Substitutions in a minibinder against a Streptomyces DUF3224 protein

The binder covers a surface made of an exposed strand edge, a neighboring patch of aromatic side chains and several bordering loops. This surface belongs to the target, a DUF3224 domain-containing protein from an unclassified Streptomyces. The 67-residue minibinder starts with its third strand paired along that edge and its first helix lying over the aromatic patch. All structures and binding outcomes described here are computational predictions, and none comes from an assay.

Target sequence: MPTSSSAPATPATPAPASAPASAQTGGVFTFADWQEHPLGPQGTTPRLAQASVTNSFTGRIEAPATACAYTVAYTGDDTGTYTGMELVSGSVDGREGAFVLEERGTFGPTGTTCHFEVVPGSATGELTGLTGTGGFTSRHGEPSVTYTFTYDIA

Starting binder sequence: MSLEITFENGYRIFTFRLPGVGNFRVEFPADDDDDDDDDEIDRQLRRAIRIAEIFAPLFEDYLREAR

A model of the two together, with the target as the first chain:
Amino acid sequence: MPTSSSAPATPATPAPASAPASAQTGGVFTFADWQEHPLGPQGTTPRLAQASVTNSFTGRIEAPATACAYTVAYTGDDTGTYTGMELVSGSVDGREGAFVLEERGTFGPTGTTCHFEVVPGSATGELTGLTGTGGFTSRHGEPSVTYTFTYDIA
Amino acid sequence: MSLEITFENGYRIFTFRLPGVGNFRVEFPADDDDDDDDDEIDRQLRRAIRIAEIFAPLFEDYLREAR
Repeated sequence: MPTSSSAPATPATPAPASAPASAQTGGVFTFADWQEHPLGPQGTTPRLAQASVTNSFTGRIEAPATACAYTVAYTGDDTGTYTGMELVSGSVDGREGAFVLEERGTFGPTGTTCHFEVVPGSATGELTGLTGTGGFTSRHGEPSVTYTFTYDIA
Repeated sequence: MSLEITFENGYRIFTFRLPGVGNFRVEFPADDDDDDDDDEIDRQLRRAIRIAEIFAPLFEDYLREAR
């Protein structure tokens, strides 16, 4: 028998309809319910805020409602940096579990940029041992955010 | 889109109701006895709008649809 009949007919990740390579390295998310609360003195810059938001991930990560919290540092009226944590409950390429992303980014007049990585030891279930990194860039006028995510499960 | 301004526990709260993304809420400290409250409210509103423009990518579309 040729090796094709003994190999699984399923590739590791089925491609989405019209975008096979980029969709298999990440996906999209949308967000809802941004809430921002000031931290410390609130004059001109610098100033701090604490924010929370709910994200919905599709693609490589599937999660209907994450819990995400940021600390936001404003260095100008519309510029600054943010860091935070995001608890994801769902799946990665069909493996179910929960994990935490540590995130850091910048924002400015044209949008935001963020890098994230899996907090070591945070993954549960079928995702136990998950490590990975990813990122996104959000620009004004876009209804969803494209992200990348590269991972390994030890 | 709609905007609601409320005051709770020493904070002025700007809530933008954005179809599809829920409530976008930003808070700033506020003192009840400040005699220039109207100027402060205007400054805080402009900051809240700037924050929404940063973190709510469809916000400019909601502004254009307001009447």

1. The first variant changes R to M at position 50 and I to L at position 54, and its predicted binding is stronger than that of the starting design. Both positions lie in the binder's first helix. The arginine rests against target D78, whereas methionine reaches D77 as well. Leucine keeps the contacts with target D78 and F107 and adds H140, while binder L58 gains a backbone hydrogen bond with target G141. Broader packing may explain the gain, though neither substitution is isolated. Both are carried forward.

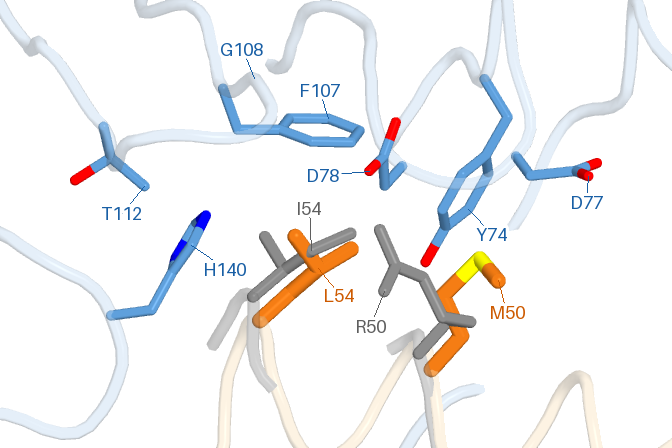
I to L at position 54 and R to M at position 50, with old side chains gray, new ones orange and target residues, including D77, D78, F107 and H140, blue. Here and below, any dashes link polar atoms that lie close in one sampled model; the text follows the consensus of the predictions, so the two can differ.

2. For the binder carrying V to H at position 21, the modelled association is favored over that of the best design so far. In the third strand, valine only grazes target F31 and A32. Histidine packs against F31, hydrogen bonds to its backbone and pairs backbone to backbone with target D33. Nearby, binder N23 gains a backbone bond with target W34, and binder F24 meets target F31. A ring that both packs and hydrogen bonds seems to secure this end of the strand, despite a few contacts lost elsewhere. The histidine is kept.

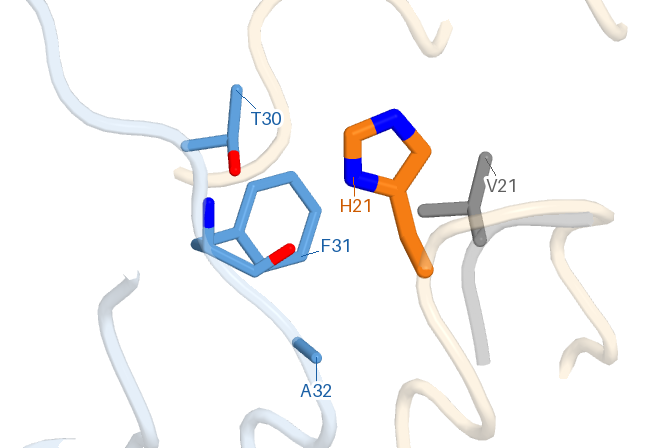
V to H at position 21, beside target T30, F31 and A32.

3. Next come F to I at position 24 and E to T at position 53, and the predicted verdict is a loss. The binder's phenylalanine spans target F31 and W34, but the smaller isoleucine touches only W34. Threonine preserves the backbone hydrogen bond to target H140 and adds packing there. The lost aromatic contact is the likelier cause, although the two effects cannot be separated. Neither substitution is kept.

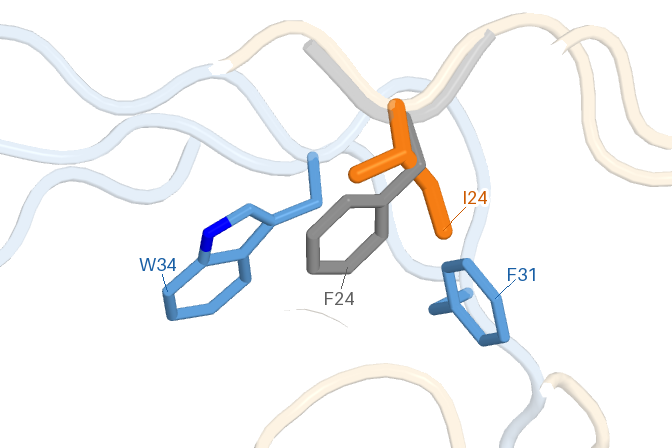
F to I at position 24, with target F31 and W34.

4. Changing Y to R at position 11 and E to N at position 27 produces looser predicted binding than the best design so far. Tyrosine, in the second strand, covers target H37 and P38, while arginine reaches only H37. Asparagine retains the glutamate's hydrogen bonds, adds one to the backbone of target E36 and packs against H37. However, binder P29 loses target P38 and binder I51 loses target Y74. Reduced packing may outweigh the extra bond, and the pair is dropped.

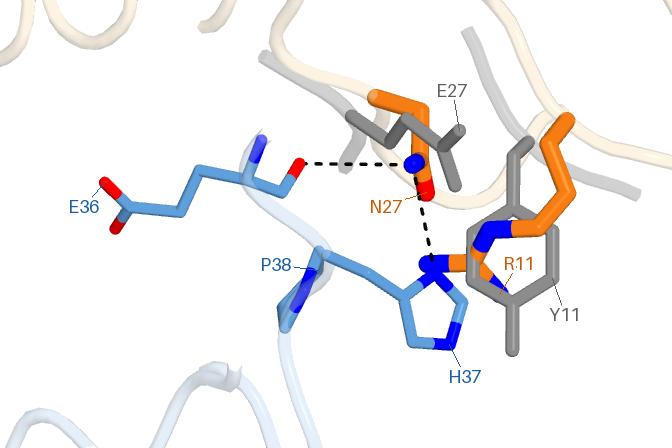
E to N at position 27 and Y to R at position 11, near target E36, H37 and P38.

5. After E to D at position 27, L to N at position 58 and E to D at position 60, computed binding improves. The shorter D27 keeps the hydrogen bonds with target E36 and H37 and now also packs against H37. In the binder's loop, N58 touches only target G141, where leucine also reaches E142 and P143. Position 60 makes no lasting contact either way. A closer fit at position 27 is plausible, but the credit belongs to the set, and all three are carried forward.

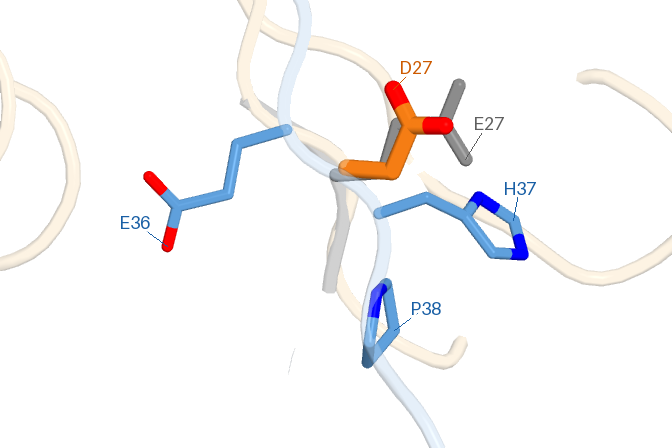
E to D at position 27, alongside target E36, H37 and P38.

6. The variant assessed here has H to A at position 21 and P to Y at position 57, and its predicted binding is far weaker than that of the best design so far. Alanine maintains backbone pairing with target D33 but gives up both histidine contacts with target F31. The loop proline also rests on F31, whereas tyrosine merely brushes target G141 and P143. Binder F24 loses F31 too, so uncovering this ring probably contributes to the drop. The variant is set aside.

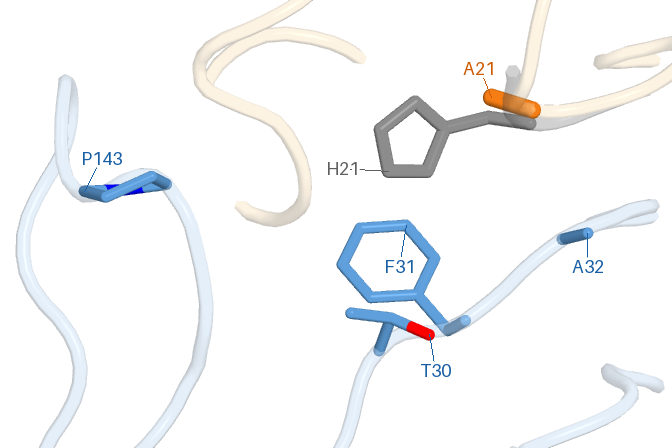
H to A at position 21, with target T30, F31, A32 and P143.

7. With L to Y at position 54, the modelled association is strongly disfavored relative to the best design so far. Leucine lies against target D78, F107 and G108. Tyrosine hydrogen bonds to the backbones of D78 and G108 but no longer touches F107, and neighboring binder F55 loses that ring as well. The larger side chain appears to disturb nonpolar packing in a way that new hydrogen bonds do not repay. Leucine stays.

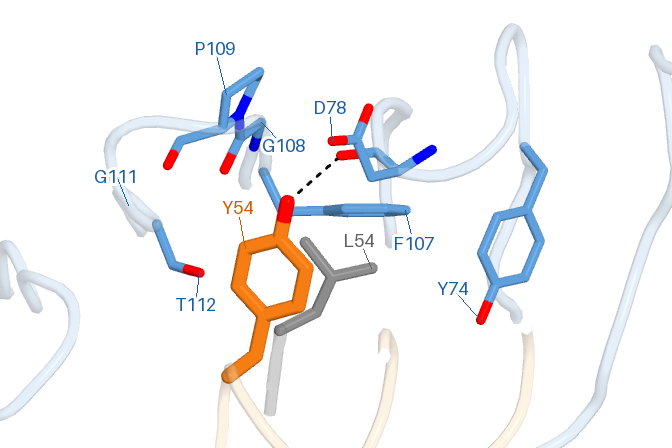
L to Y at position 54, among target Y74, D78, F107, G108 and T112.

8. For M to R at position 50, the computed verdict is neutral. Restoring arginine gives up the contact with target D77, keeps the packing against target D78 and forms a salt bridge with it. Charge pairs at a surface compete with water, which may be why this one is worth about as much as the methionine's wider packing. The best design so far retains methionine.

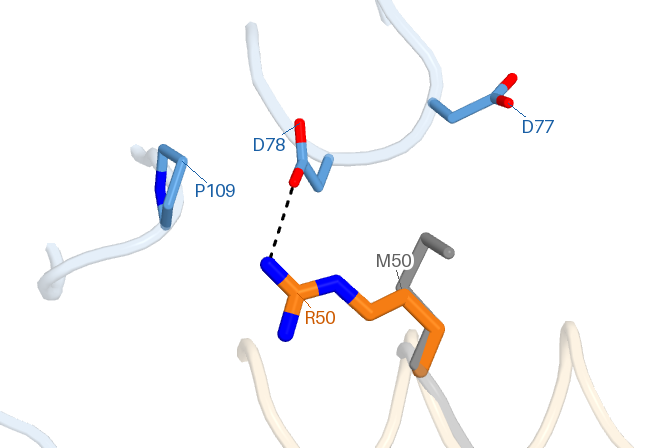
M to R at position 50, near target D77, D78 and P109.

9. Substituting Q to H at position 44 and D to E at position 61 produces predicted binding equivalent to that of the best design so far. These positions sit in the binder's first and second helices, and neither holds a steady contact with the target before or after. That fits the unchanged outcome, and neither substitution is adopted.

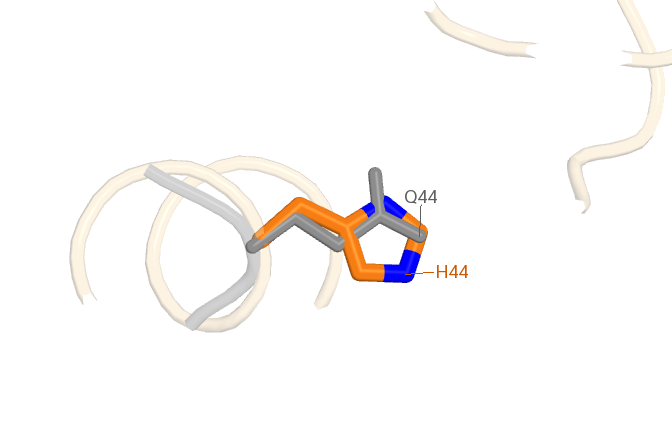
Q to H at position 44, with no target residue close enough to be drawn.

10. Following Q to H at position 44, M to R at position 50 and L to I at position 54, predicted binding remains comparable. Binder H44 stays off the target, and R50 again forms a salt bridge with target D78. Isoleucine holds target D78 and F107 but not G108. This reverses both substitutions of the first variant at no clear cost, so their benefit may depend on the surrounding sequence; the contacts do not settle why. The best design so far is unchanged.

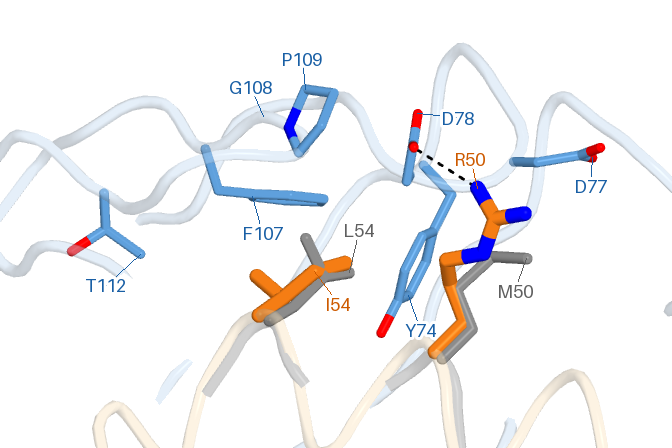
L to I at position 54 and M to R at position 50, with target D77, D78, F107 and G108.

11. This variant carries D to I at position 27, and its computed binding is weaker than that of the best design so far. Isoleucine preserves backbone pairing with target E36 and lies against target Q35 and H37, but its side chain cannot hydrogen bond to H37. Binder Y11 also loses target H37 and P38, and binder P29 loses target Q42. The missing polar bond and the disturbed neighbors probably both matter. Aspartate is retained.

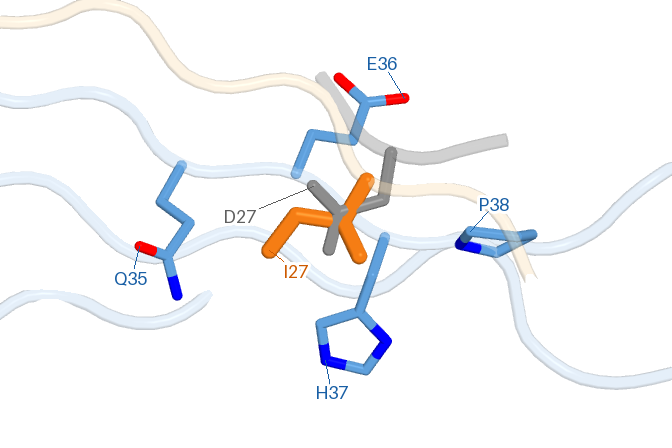
D to I at position 27, beside target Q35, E36, H37 and P38.

12. For the binder with E to S at position 53, the predicted association is on par with the best design so far. Both residues hydrogen bond to target H140 through the binder's backbone. Such a bond needs no particular side chain, which likely explains why losing length and charge here matters little. Glutamate remains in place.

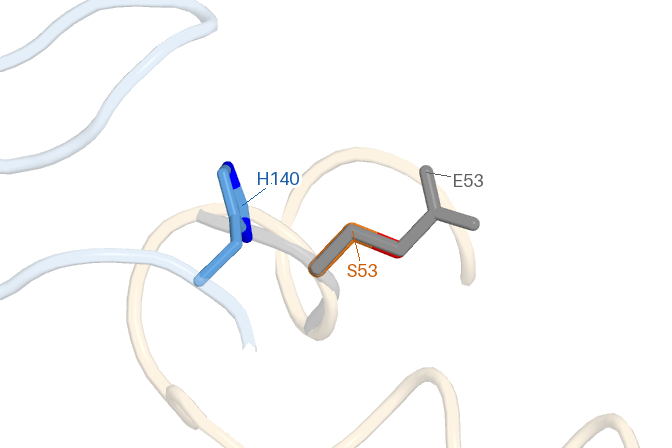
E to S at position 53, next to target H140.

13. The next variant combines F to I at position 24, V to Y at position 26 and F to Y at position 55, and the predicted verdict is a large loss. Binder I24 again loses target F31, while Y26 packs against target W34 and E36, where valine only skims E36. Binder F55 sits against target W34, F107 and T112, but tyrosine leaves all three for F31. Its hydroxyl may suit that largely nonpolar site poorly, or the added bulk at position 26 may displace it. None of the three is kept.

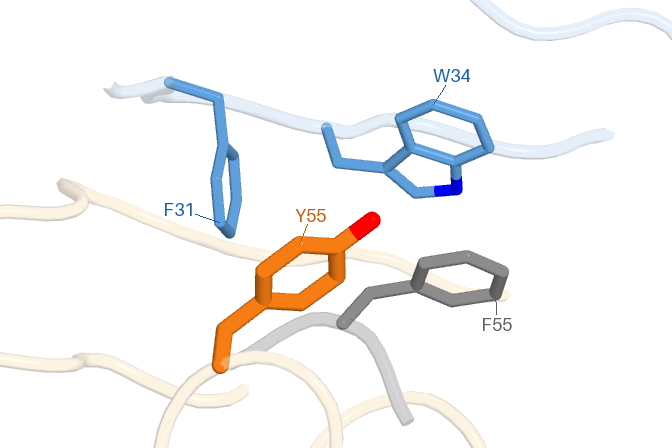
F to Y at position 55, with the old binder laid onto the new pose, near target F31 and W34.

14. Changing D to I at position 60 produces looser modelled binding than the best design so far. Aspartate has no steady partner on the target, whereas isoleucine reaches from the second helix to target G141. Meanwhile, binder H21 loses its packing and hydrogen bond with target F31 and its pairing with target D33. The new contact seems to come at the expense of more useful ones elsewhere, so aspartate stays.

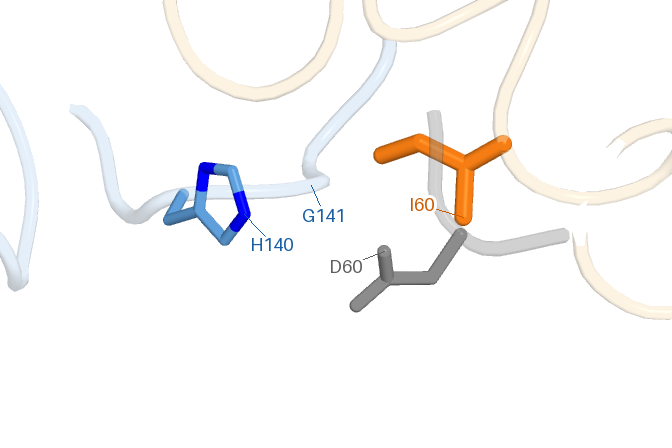
D to I at position 60, with target H140 and G141.

15. After H to Y at position 21 and F to S at position 55, predicted binding deteriorates sharply. Tyrosine still packs against target F31 and pairs with target D33, but lacks the hydrogen bond to the F31 backbone. Serine touches F31 in place of target W34, F107 and T112, and binder A56 and P57 both lose F31. Removing a large nonpolar ring from the aromatic patch is a likely cause, though its share is not isolated. Both substitutions are discarded.

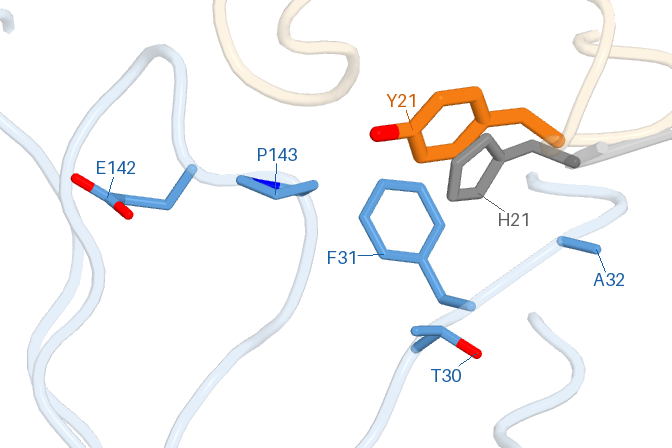
H to Y at position 21, among target T30, F31, A32, E142 and P143.

16. Here the variant has H to Y at position 21, R to T at position 25 and A to F at position 56, and its expected binding is far weaker than that of the best design so far. Tyrosine again lacks the hydrogen bond to target F31. Threonine preserves the arginine's pairing with target W34 and E36 and its contact with Q35. Binder F56 touches target F31 as alanine does, but binder F24 and P57 lose that ring, and F55 trades target F107 for F31. Crowding around F31 is one possible reading. The variant is not carried forward.

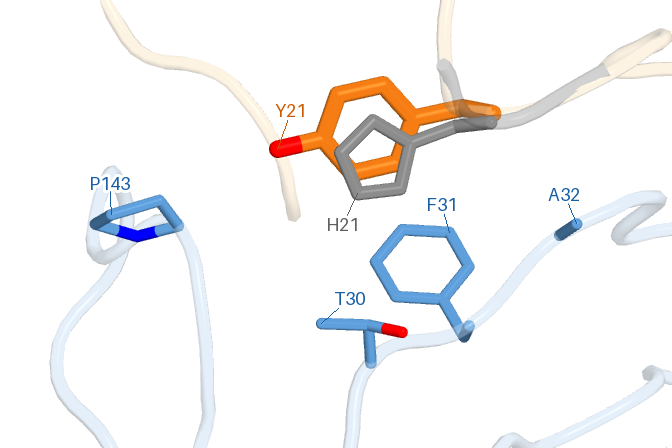
H to Y at position 21, beside target T30, F31, A32 and P143.

17. For the binder carrying R to F at position 25, F to N at position 55 and N to Q at position 58, the computed association is strongly disfavored relative to the best design so far. Beforehand, binder R25 pairs with the target strand, F55 contacts target W34, F107 and T112, and N58 touches target G141. The variant cannot be placed reliably on the target, so its new contacts are unknown. Losing F55 would fit the earlier variants, but that remains an inference. None of these substitutions is kept.

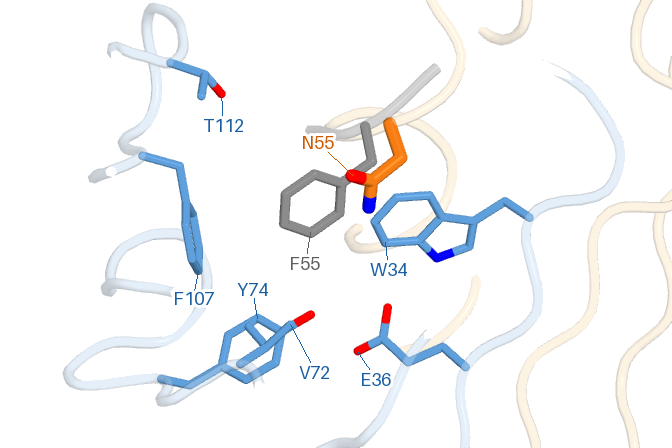
F to N at position 55, with target W34, E36, V72, Y74, F107 and T112.

The best design overall is variant 5, which is predicted to bind far better than the starting design and has a confidently modelled interface. It carries V to H at position 21, E to D at position 27, R to M at position 50, I to L at position 54, L to N at position 58 and E to D at position 60.

Final binder sequence: MSLEITFENGYRIFTFRLPGHGNFRVDFPADDDDDDDDDEIDRQLRRAIMIAELFAPNFDDYLREAR

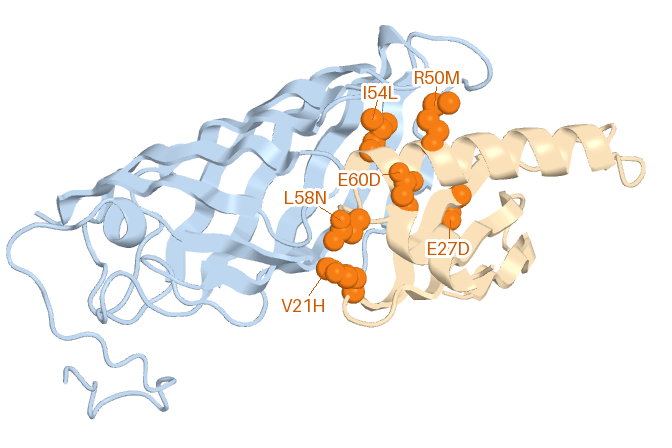
The whole final complex, with the target pale blue, the binder pale orange and the side chains that differ from the start as orange spheres.

Against this target, the predictions favor a binder strand whose backbone pairs with target D33, W34 and E36 through positions 21, 23, 25 and 27. They favor histidine at position 21, which both packs against and hydrogen bonds to target F31, and a short polar aspartate at position 27 facing target H37. Binder Y11, F24, A56 and P57 complete the packing around the strand and appear worth keeping, although each is changed only in combination.

On the helix, the predictions favor leucine or isoleucine at position 54 against target F107, and phenylalanine at position 55 against target W34, F107 and T112. Every variant that replaces F55 fares far worse, always alongside other substitutions. Position 50 accepts methionine or arginine, and position 53 glutamate or serine. The changes to avoid are tyrosine at position 54, isoleucine at position 27 or 60, and combinations that loosen the binder's modelled hold on target F31 and F107, even when they add contacts elsewhere.